# Substitutions in a minibinder against SecB

The target was the preprotein translocase subunit SecB from Clostridia, or possibly one domain of it.

Target sequence: MDSKKVLADFQLAGNRVSNFSIETKSLDTRSNTVDLNYDIDYNILEIIEDEERYVGLLEFIIIVKAKIKNSILFKINLKMEGIFIGNPKKLTLEHFEDMLELNGIATLSHLSRSYIISVSSLSGLNPPVKLPMINVHKLRELKDKKNEK

Starting binder sequence: SEEERRKRRELRELFQEMMRAIQEAEEAGEFEGYEPNVGEMLREMGAEIFEAMLDAASTGMLPANMDVFQEFMRLLKRFPRIRHIFLKMLAVLQ

Predicted complex (target, then binder):
Amino acid sequence: MDSKKVLADFQLAGNRVSNFSIETKSLDTRSNTVDLNYDIDYNILEIIEDEERYVGLLEFIIIVKAKIKNSILFKINLKMEGIFIGNPKKLTLEHFEDMLELNGIATLSHLSRSYIISVSSLSGLNPPVKLPMINVHKLRELKDKKNEK
Amino acid sequence: SEEERRKRRELRELFQEMMRAIQEAEEAGEFEGYEPNVGEMLREMGAEIFEAMLDAASTGMLPANMDVFQEFMRLLKRFPRIRHIFLKMLAVLQ
Repeated sequence: MDSKKVLADFQLAGNRVSNFSIETKSLDTRSNTVDLNYDIDYNILEIIEDEERYVGLLEFIIIVKAKIKNSILFKINLKMEGIFIGNPKKLTLEHFEDMLELNGIATLSHLSRSYIISVSSLSGLNPPVKLPMINVHKLRELKDKKNEK
Repeated sequence: SEEERRKRRELRELFQEMMRAIQEAEEAGEFEGYEPNVGEMLREMGAEIFEAMLDAASTGMLPANMDVFQEFMRLLKRFPRIRHIFLKMLAVLQ
């Protein structure tokens, strides 16, 4: 199979963690229910274009808190940034922007999930923290409602 | 490798072309009415991004100096000639 024929018209060109923090506390978890909460957001930081390519900068933001009663067991804060490139011969600008909010966010969320598993394990959390799958369509819908007001 | 050396050579040539385009725009007065140091900002950010692209020629993935990339791209929206050269540099890395 020719690998160049299967390359997507929308590509991740680079990524980084621009912000990360983790706090943990030694708490007695026996006989208690751990309450997990996720706060998720994203922003398209910039888009530029010419006839040869689209380039978009995207950030994905997540805060994970685990609580027992009134105490925080752990808190994780992560910002994942990515650069995406699109092919104007195959995509309109509108379609590229749509892909940033869907394919781009899905990509950054997967990278963030892998990152959080690794750093939570290294920080002594057992089991490691695993992000649930994110409904990117719902996330965009909620983001759109927020921006309307 | 030979591919890596080719990419580095092409990037250097395009970077020099971009620096000439910035200087020509400055001499033509195209930065008048903007911040007084916009030409220097473009040269400094362009150089930082160029160094990141040289690293990417060996790794295959562009490092995300997102703060610099974002500001550079914002400025380039106003300068199509310089923007075009920058996008050609990104194309070398594909």

All structures and binding outcomes described here came from computational prediction, and none was measured.

1. As a result of Lys77Asn, in helix 3 of the binder, predicted affinity decreased. A long, positively charged side chain became a short, neutral amide. Neither the starting design nor the mutant could be placed reliably on the target, so no particular contact could be blamed. The start remained the best design so far.

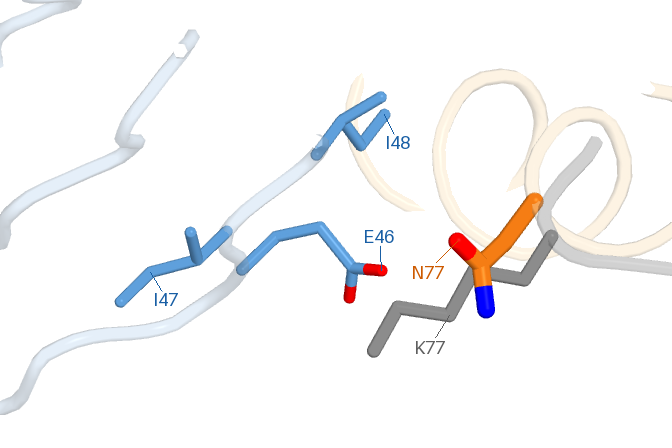
Lys77Asn, with the old side chain in gray, the new one in orange, and target Glu46, Ile47 and Ile48 in blue. In every panel, a dashed line is a polar contact in that particular model; the text counts only contacts that most of the models share.

2. The verdict on Met66Asn, also in helix 3, was that modelled binding worsened. Asparagine is shorter and more polar than methionine, and harder to bury without hydrogen-bond partners. That may have mattered, although the binder's placement was uncertain both before and after.

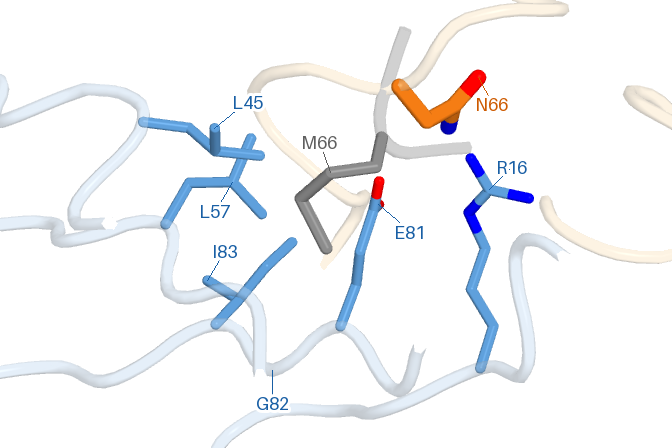
Met66Asn, with target Arg16, Leu45, Leu57, Glu81, Gly82 and Ile83.

3. Computationally, the binder carrying Lys77Leu bound less favorably than the start, again without a dependable pose. A polar and a hydrophobic replacement had now both fallen short, which suggested that lysine's charge or reach was useful here.

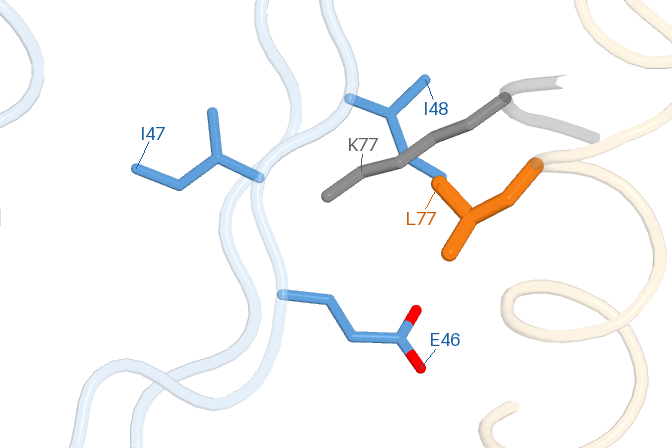
Lys77Leu, with target Glu46, Ile47 and Ile48.

4. With Phe86Tyr in helix 4, the complex was predicted to form less readily. Tyrosine adds only a hydroxyl to the ring, but that group can be costly in nonpolar surroundings. The models were too uncertain to show whether this was the cause.

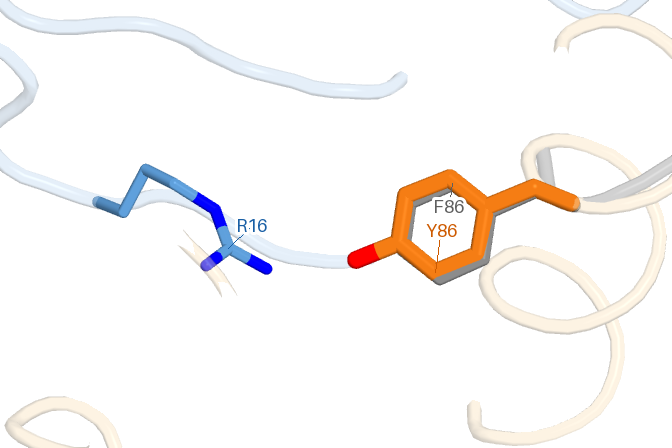
Phe86Tyr, with target Arg16 and the old binder superimposed on the new pose.

5. Phe69Tyr, in helix 3, was expected to leave the start as the better binder. The chemical change was the same as in the previous mutant, and once more there were no trustworthy contacts to explain the result.

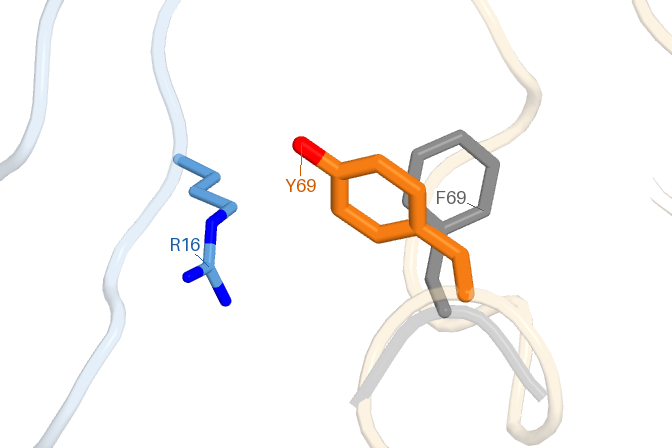
Phe69Tyr, with target Arg16 and the old binder laid over the new pose.

6. As a result of Ala64Lys, in the binder loop before helix 3, computed affinity fell. The substitution added both length and positive charge, and without a settled pose their effects could not be told apart.

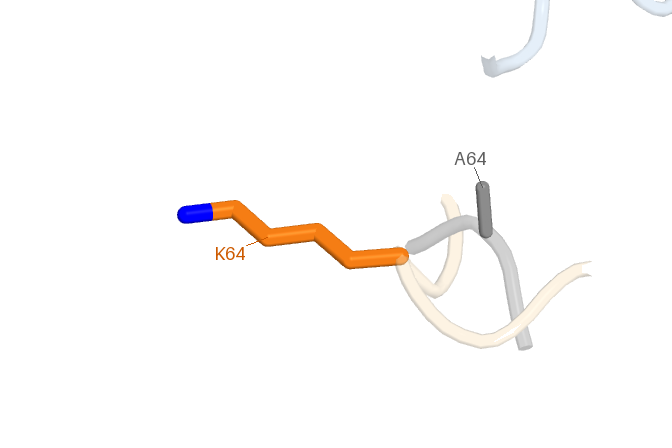
Ala64Lys, with the old binder superimposed on the new pose and no target residue near enough to draw.

7. For Met61Leu, in the same loop, the verdict was that predicted binding held about steady. One hydrophobic side chain replaced another of similar size, a change that is often tolerated. The docking remained uncertain, and the substitution was not kept.

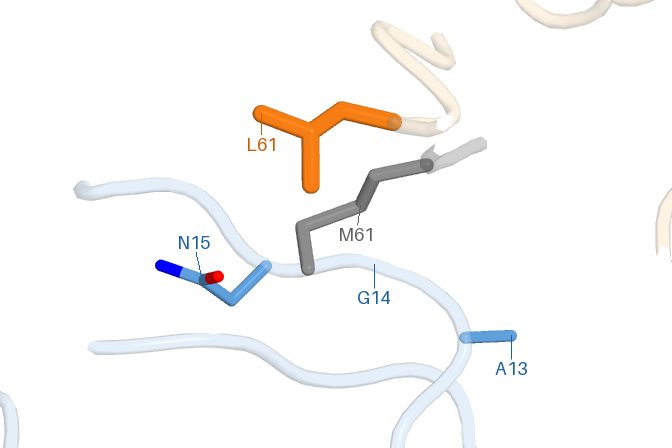
Met61Leu, with target Ala13, Gly14 and Asn15.

8. In the calculations, the binder carrying Met66Gln bound less well than the start. Glutamine comes closer to methionine's length than asparagine does, so the two results together pointed to a preference for a nonpolar side chain. No reliable pose was available to check that inference, and the start was still the best design so far.

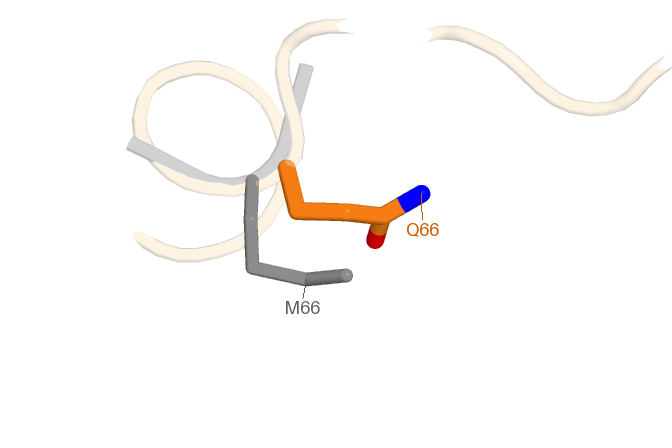
Met66Gln, with the old binder laid over the new pose and no target residue within drawing range.

9. With Leu90Ile in helix 4, the complex was predicted to form far more readily. The binder now had a well-defined pose, in which its Ile90 rested against Val55 and Ile85, two hydrophobic residues on the target's strands. Isoleucine has the same atoms as leucine but branches nearer the backbone, so a better fit of shape was a plausible reason, although leucine's own contacts were unknown. This mutant became the best design so far.

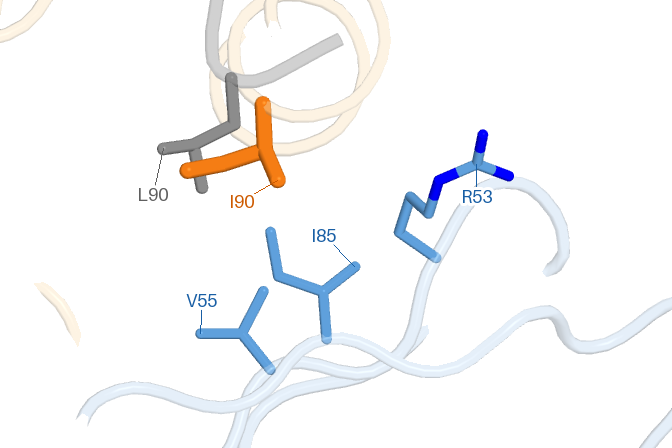
Leu90Ile, with target Arg53, Val55 and Ile85.

10. Adding Leu62Glu, in the binder loop, was expected to leave the best design so far as much the better binder. Leu62 had made a backbone-to-backbone hydrogen bond with target Ala13 and had leaned on target Ile83. With glutamate, the binder could no longer be placed with confidence. Glutamate can make the same backbone bond, so the likelier problem was a charged side chain beside a hydrophobic surface.

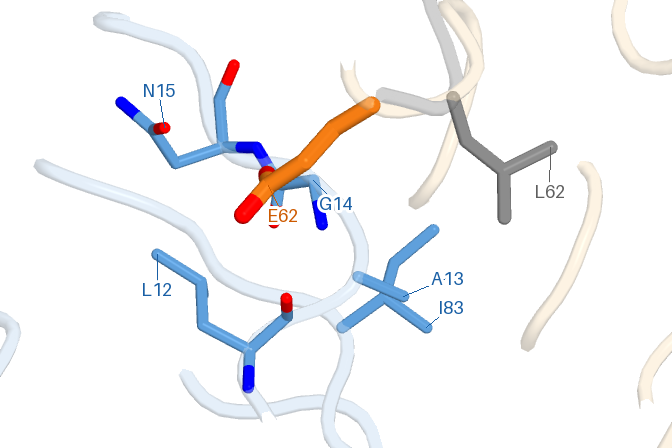
Leu62Glu superimposed on the earlier pose, with target Leu12, Ala13, Gly14, Asn15 and Ile83.

11. As a result of Gly60Asn, Ala64Val and Met73Gln together, predicted affinity dropped sharply. In the binder loop, Gly60 had only grazed target Ala13, while Ala64 had sat against target Arg16. Met73, in helix 3, had stretched across target Glu46, Ile48, Val55 and Leu57. The mutant had no dependable pose. Putting a polar amide on that largely hydrophobic patch was a reasonable suspect, but losing glycine's backbone freedom could also have hurt, and the effects were not separated.

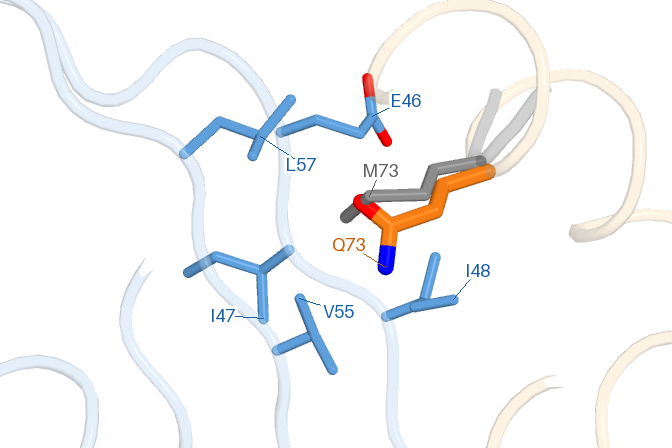
Met73Gln superimposed on the earlier pose, with target Glu46, Ile47, Ile48, Val55 and Leu57.

12. The verdict on Leu62Pro was that modelled binding worsened greatly, and the pose again became uncertain. Proline lacks a backbone NH and restricts the chain, so it may have disturbed the pairing with target Ala13. Like glutamate, it also removed the leucine side chain that had met target Ile83. The two mutants suggested that this position needed both a suitable backbone and leucine-like bulk.

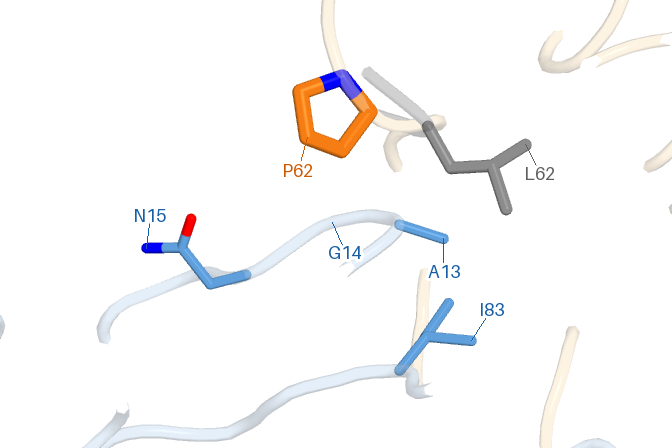
Leu62Pro laid over the earlier pose, with target Ala13, Gly14, Asn15 and Ile83.

13. Computationally, the binder carrying Met66Ile, His84Arg and Ala91Arg bound less favorably than the best design so far. Binder residue 66 kept its contacts with target Glu81, Gly82 and Ile83 but exchanged Arg16 for Leu57. In helix 4, His84 had hydrogen-bonded to target Asp50 and touched Glu52, whereas Arg84 hardly reached Asp50. Binder Arg91 kept alanine's contact with target Arg53 and gained a salt bridge to Glu52, but brought its positive charge close to target Arg53 and Lys89. Binder Arg83 also lost a hydrogen bond to the backbone of target Glu49. Repulsion and lost bonds may together have outweighed the salt bridge, and the set was not kept.

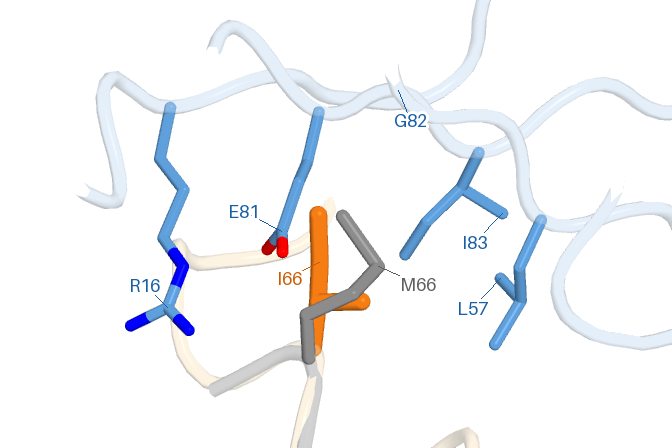
Met66Ile, with target Arg16, Leu57, Glu81, Gly82 and Ile83.

14. With Ala64Val alone, the complex was predicted to form more readily. Alanine had lain against target Arg16, whereas valine just brushed target Ile83. Elsewhere, binder Phe69 gained contact with target Val55, and binder Leu62 lost contact with target Ile83. These exchanges did not clearly explain the gain. The result did suggest that the loss in mutant 11 involved Gly60Asn, Met73Gln or both. Ala64Val joined Leu90Ile in the best design so far.

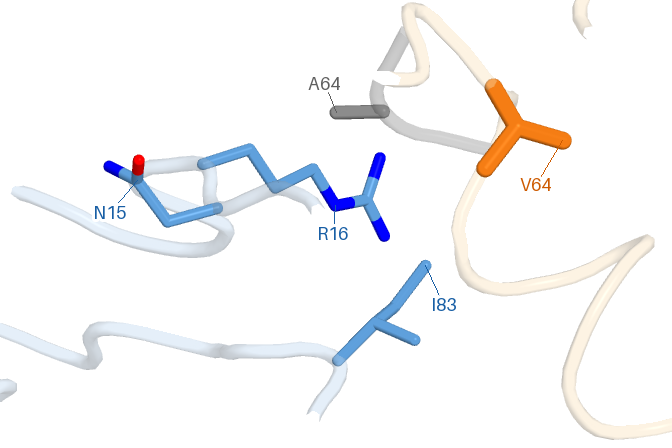
Ala64Val, with target Asn15, Arg16 and Ile83.

15. Combining Gln70Met, Met73Val and Leu87Phe was expected to leave the best design so far as by far the stronger binder. In helix 3, residue 70 kept target Leu57 and traded Leu45 for Ile83. Binder Met73 had spanned target Glu46, Ile47, Ile48, Val55 and Leu57, but the shorter valine reached only Ile48. In helix 4, Phe87 retained leucine's contacts with target Ile48, Asp50, Arg53 and Val55 but lost Glu49. The binder loop also let go, with Met61 leaving target Ala13 and Gly14, and Leu62 losing its backbone bond to Ala13. Binder Met66 gained contact with target Gly14, and binder Arg83 formed a salt bridge with target Asp50, but these apparently did not compensate. No single substitution could be blamed, and none was kept.

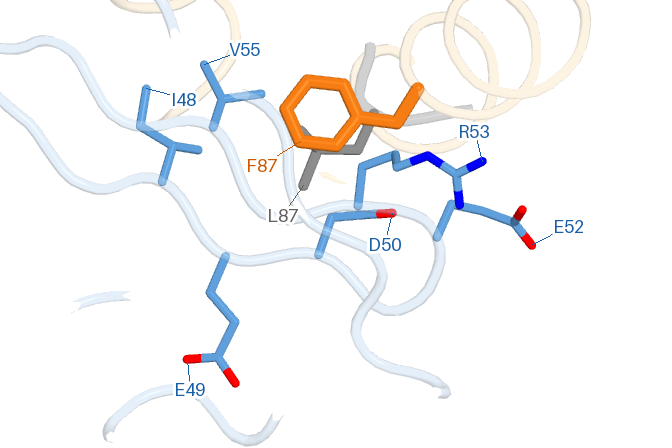
Leu87Phe, with target Ile48, Glu49, Asp50, Glu52, Arg53 and Val55.

16. As a result of Pro63Asn, Phe69Leu and Gln70Arg, predicted affinity increased. Binder Gln70 had touched target Leu45 and Leu57. Arginine gave up Leu57 but stayed against Leu45 and hydrogen-bonded to its backbone, a job that suits a long side chain tipped with donors. Binder residue 69 kept target Ile83 and shifted from Val55 to Leu57. In the binder loop, Pro63 had made no consistent contact, and Asn63 only skimmed target Arg16. Binder Leu62 regained target Ile83, Met66 gained target Leu57 and Leu87 gained target Glu52, while Met61 lost target Ala13 and Met66 lost target Asn15 and Arg16. The new bond and the repacking may both have helped, but the credit belonged to the set, and all three substitutions were carried forward.

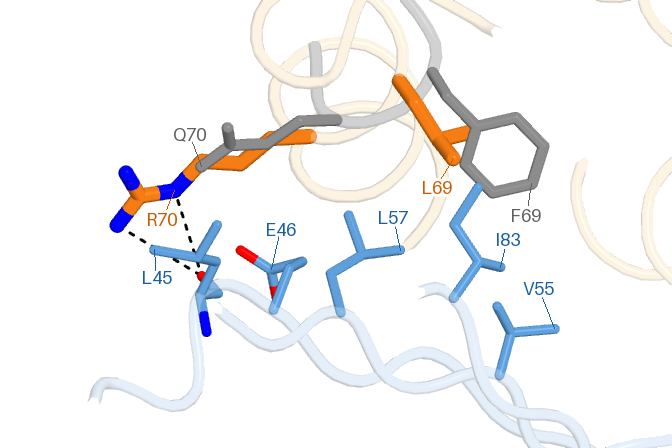
Gln70Arg and Phe69Leu, with target Leu45, Glu46, Val55, Leu57 and Ile83.

17. The verdict on Leu87Tyr, in helix 4, was that predicted binding became much worse. Leucine had nestled between target Ile48, Glu49 and Val55 on the strands and Asp50, Glu52 and Arg53 in the connecting loop. With tyrosine, no reliable pose remained, perhaps because a large, rigid ring did not fit there. Mutant 15, with phenylalanine at this position, was consistent with that reading, though it carried other changes. Leucine was retained.

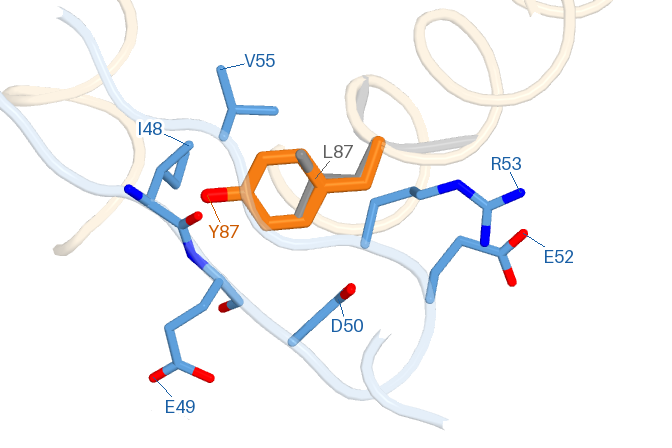
Leu87Tyr superimposed on the earlier pose, with target Ile48, Glu49, Asp50, Glu52, Arg53 and Val55.

The best design overall was mutant 16, which carried Pro63Asn, Ala64Val, Phe69Leu, Gln70Arg and Leu90Ile. It was predicted to bind far better than the start, and its interface was modelled with confidence.

Final binder sequence: SEEERRKRRELRELFQEMMRAIQEAEEAGEFEGYEPNVGEMLREMGAEIFEAMLDAASTGMLNVNMDVLREFMRLLKRFPRIRHIFLKMIAVLQ

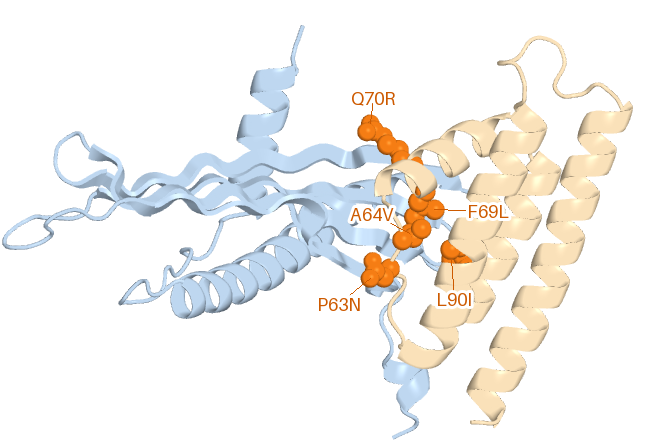
The whole final complex, with the target in pale blue, the binder in pale orange and the side chains that differ from the start as orange spheres.

The predictions favored a binder that covered the target's hydrophobic strand residues, Leu45, Ile48, Val55, Leu57, Ile83 and Ile85, with nonpolar side chains of matching shape. Binder Met66, Leu69 and Met73 supplied these from helix 3, and Leu87 and Ile90 from helix 4. The clearest single-substitution gains came from isoleucine at position 90 and valine at loop position 64. In that loop, Leu62 combined hydrophobic contact with a backbone bond to target Ala13.

Around this core, the favored design gave its polar side chains specific partners. Binder Arg70 bonded to the backbone of target Leu45, and binder Lys77 paired with target Glu46 and the backbone of Ile47. Binder His84 and Gln94 hydrogen-bonded to target Asp50 and Arg53, respectively.

The predictions argued most strongly against glutamate or proline at binder position 62 and tyrosine at 87. On the weaker evidence of uncertain poses, they also disfavored polar amides at 66, asparagine or leucine at 77, lysine at 64, and tyrosine at 69 or 86. A shorter or more polar residue at 73 and arginines at 84 and 91 appeared only in combinations predicted to bind worse, so they remained suspects to avoid until tested alone.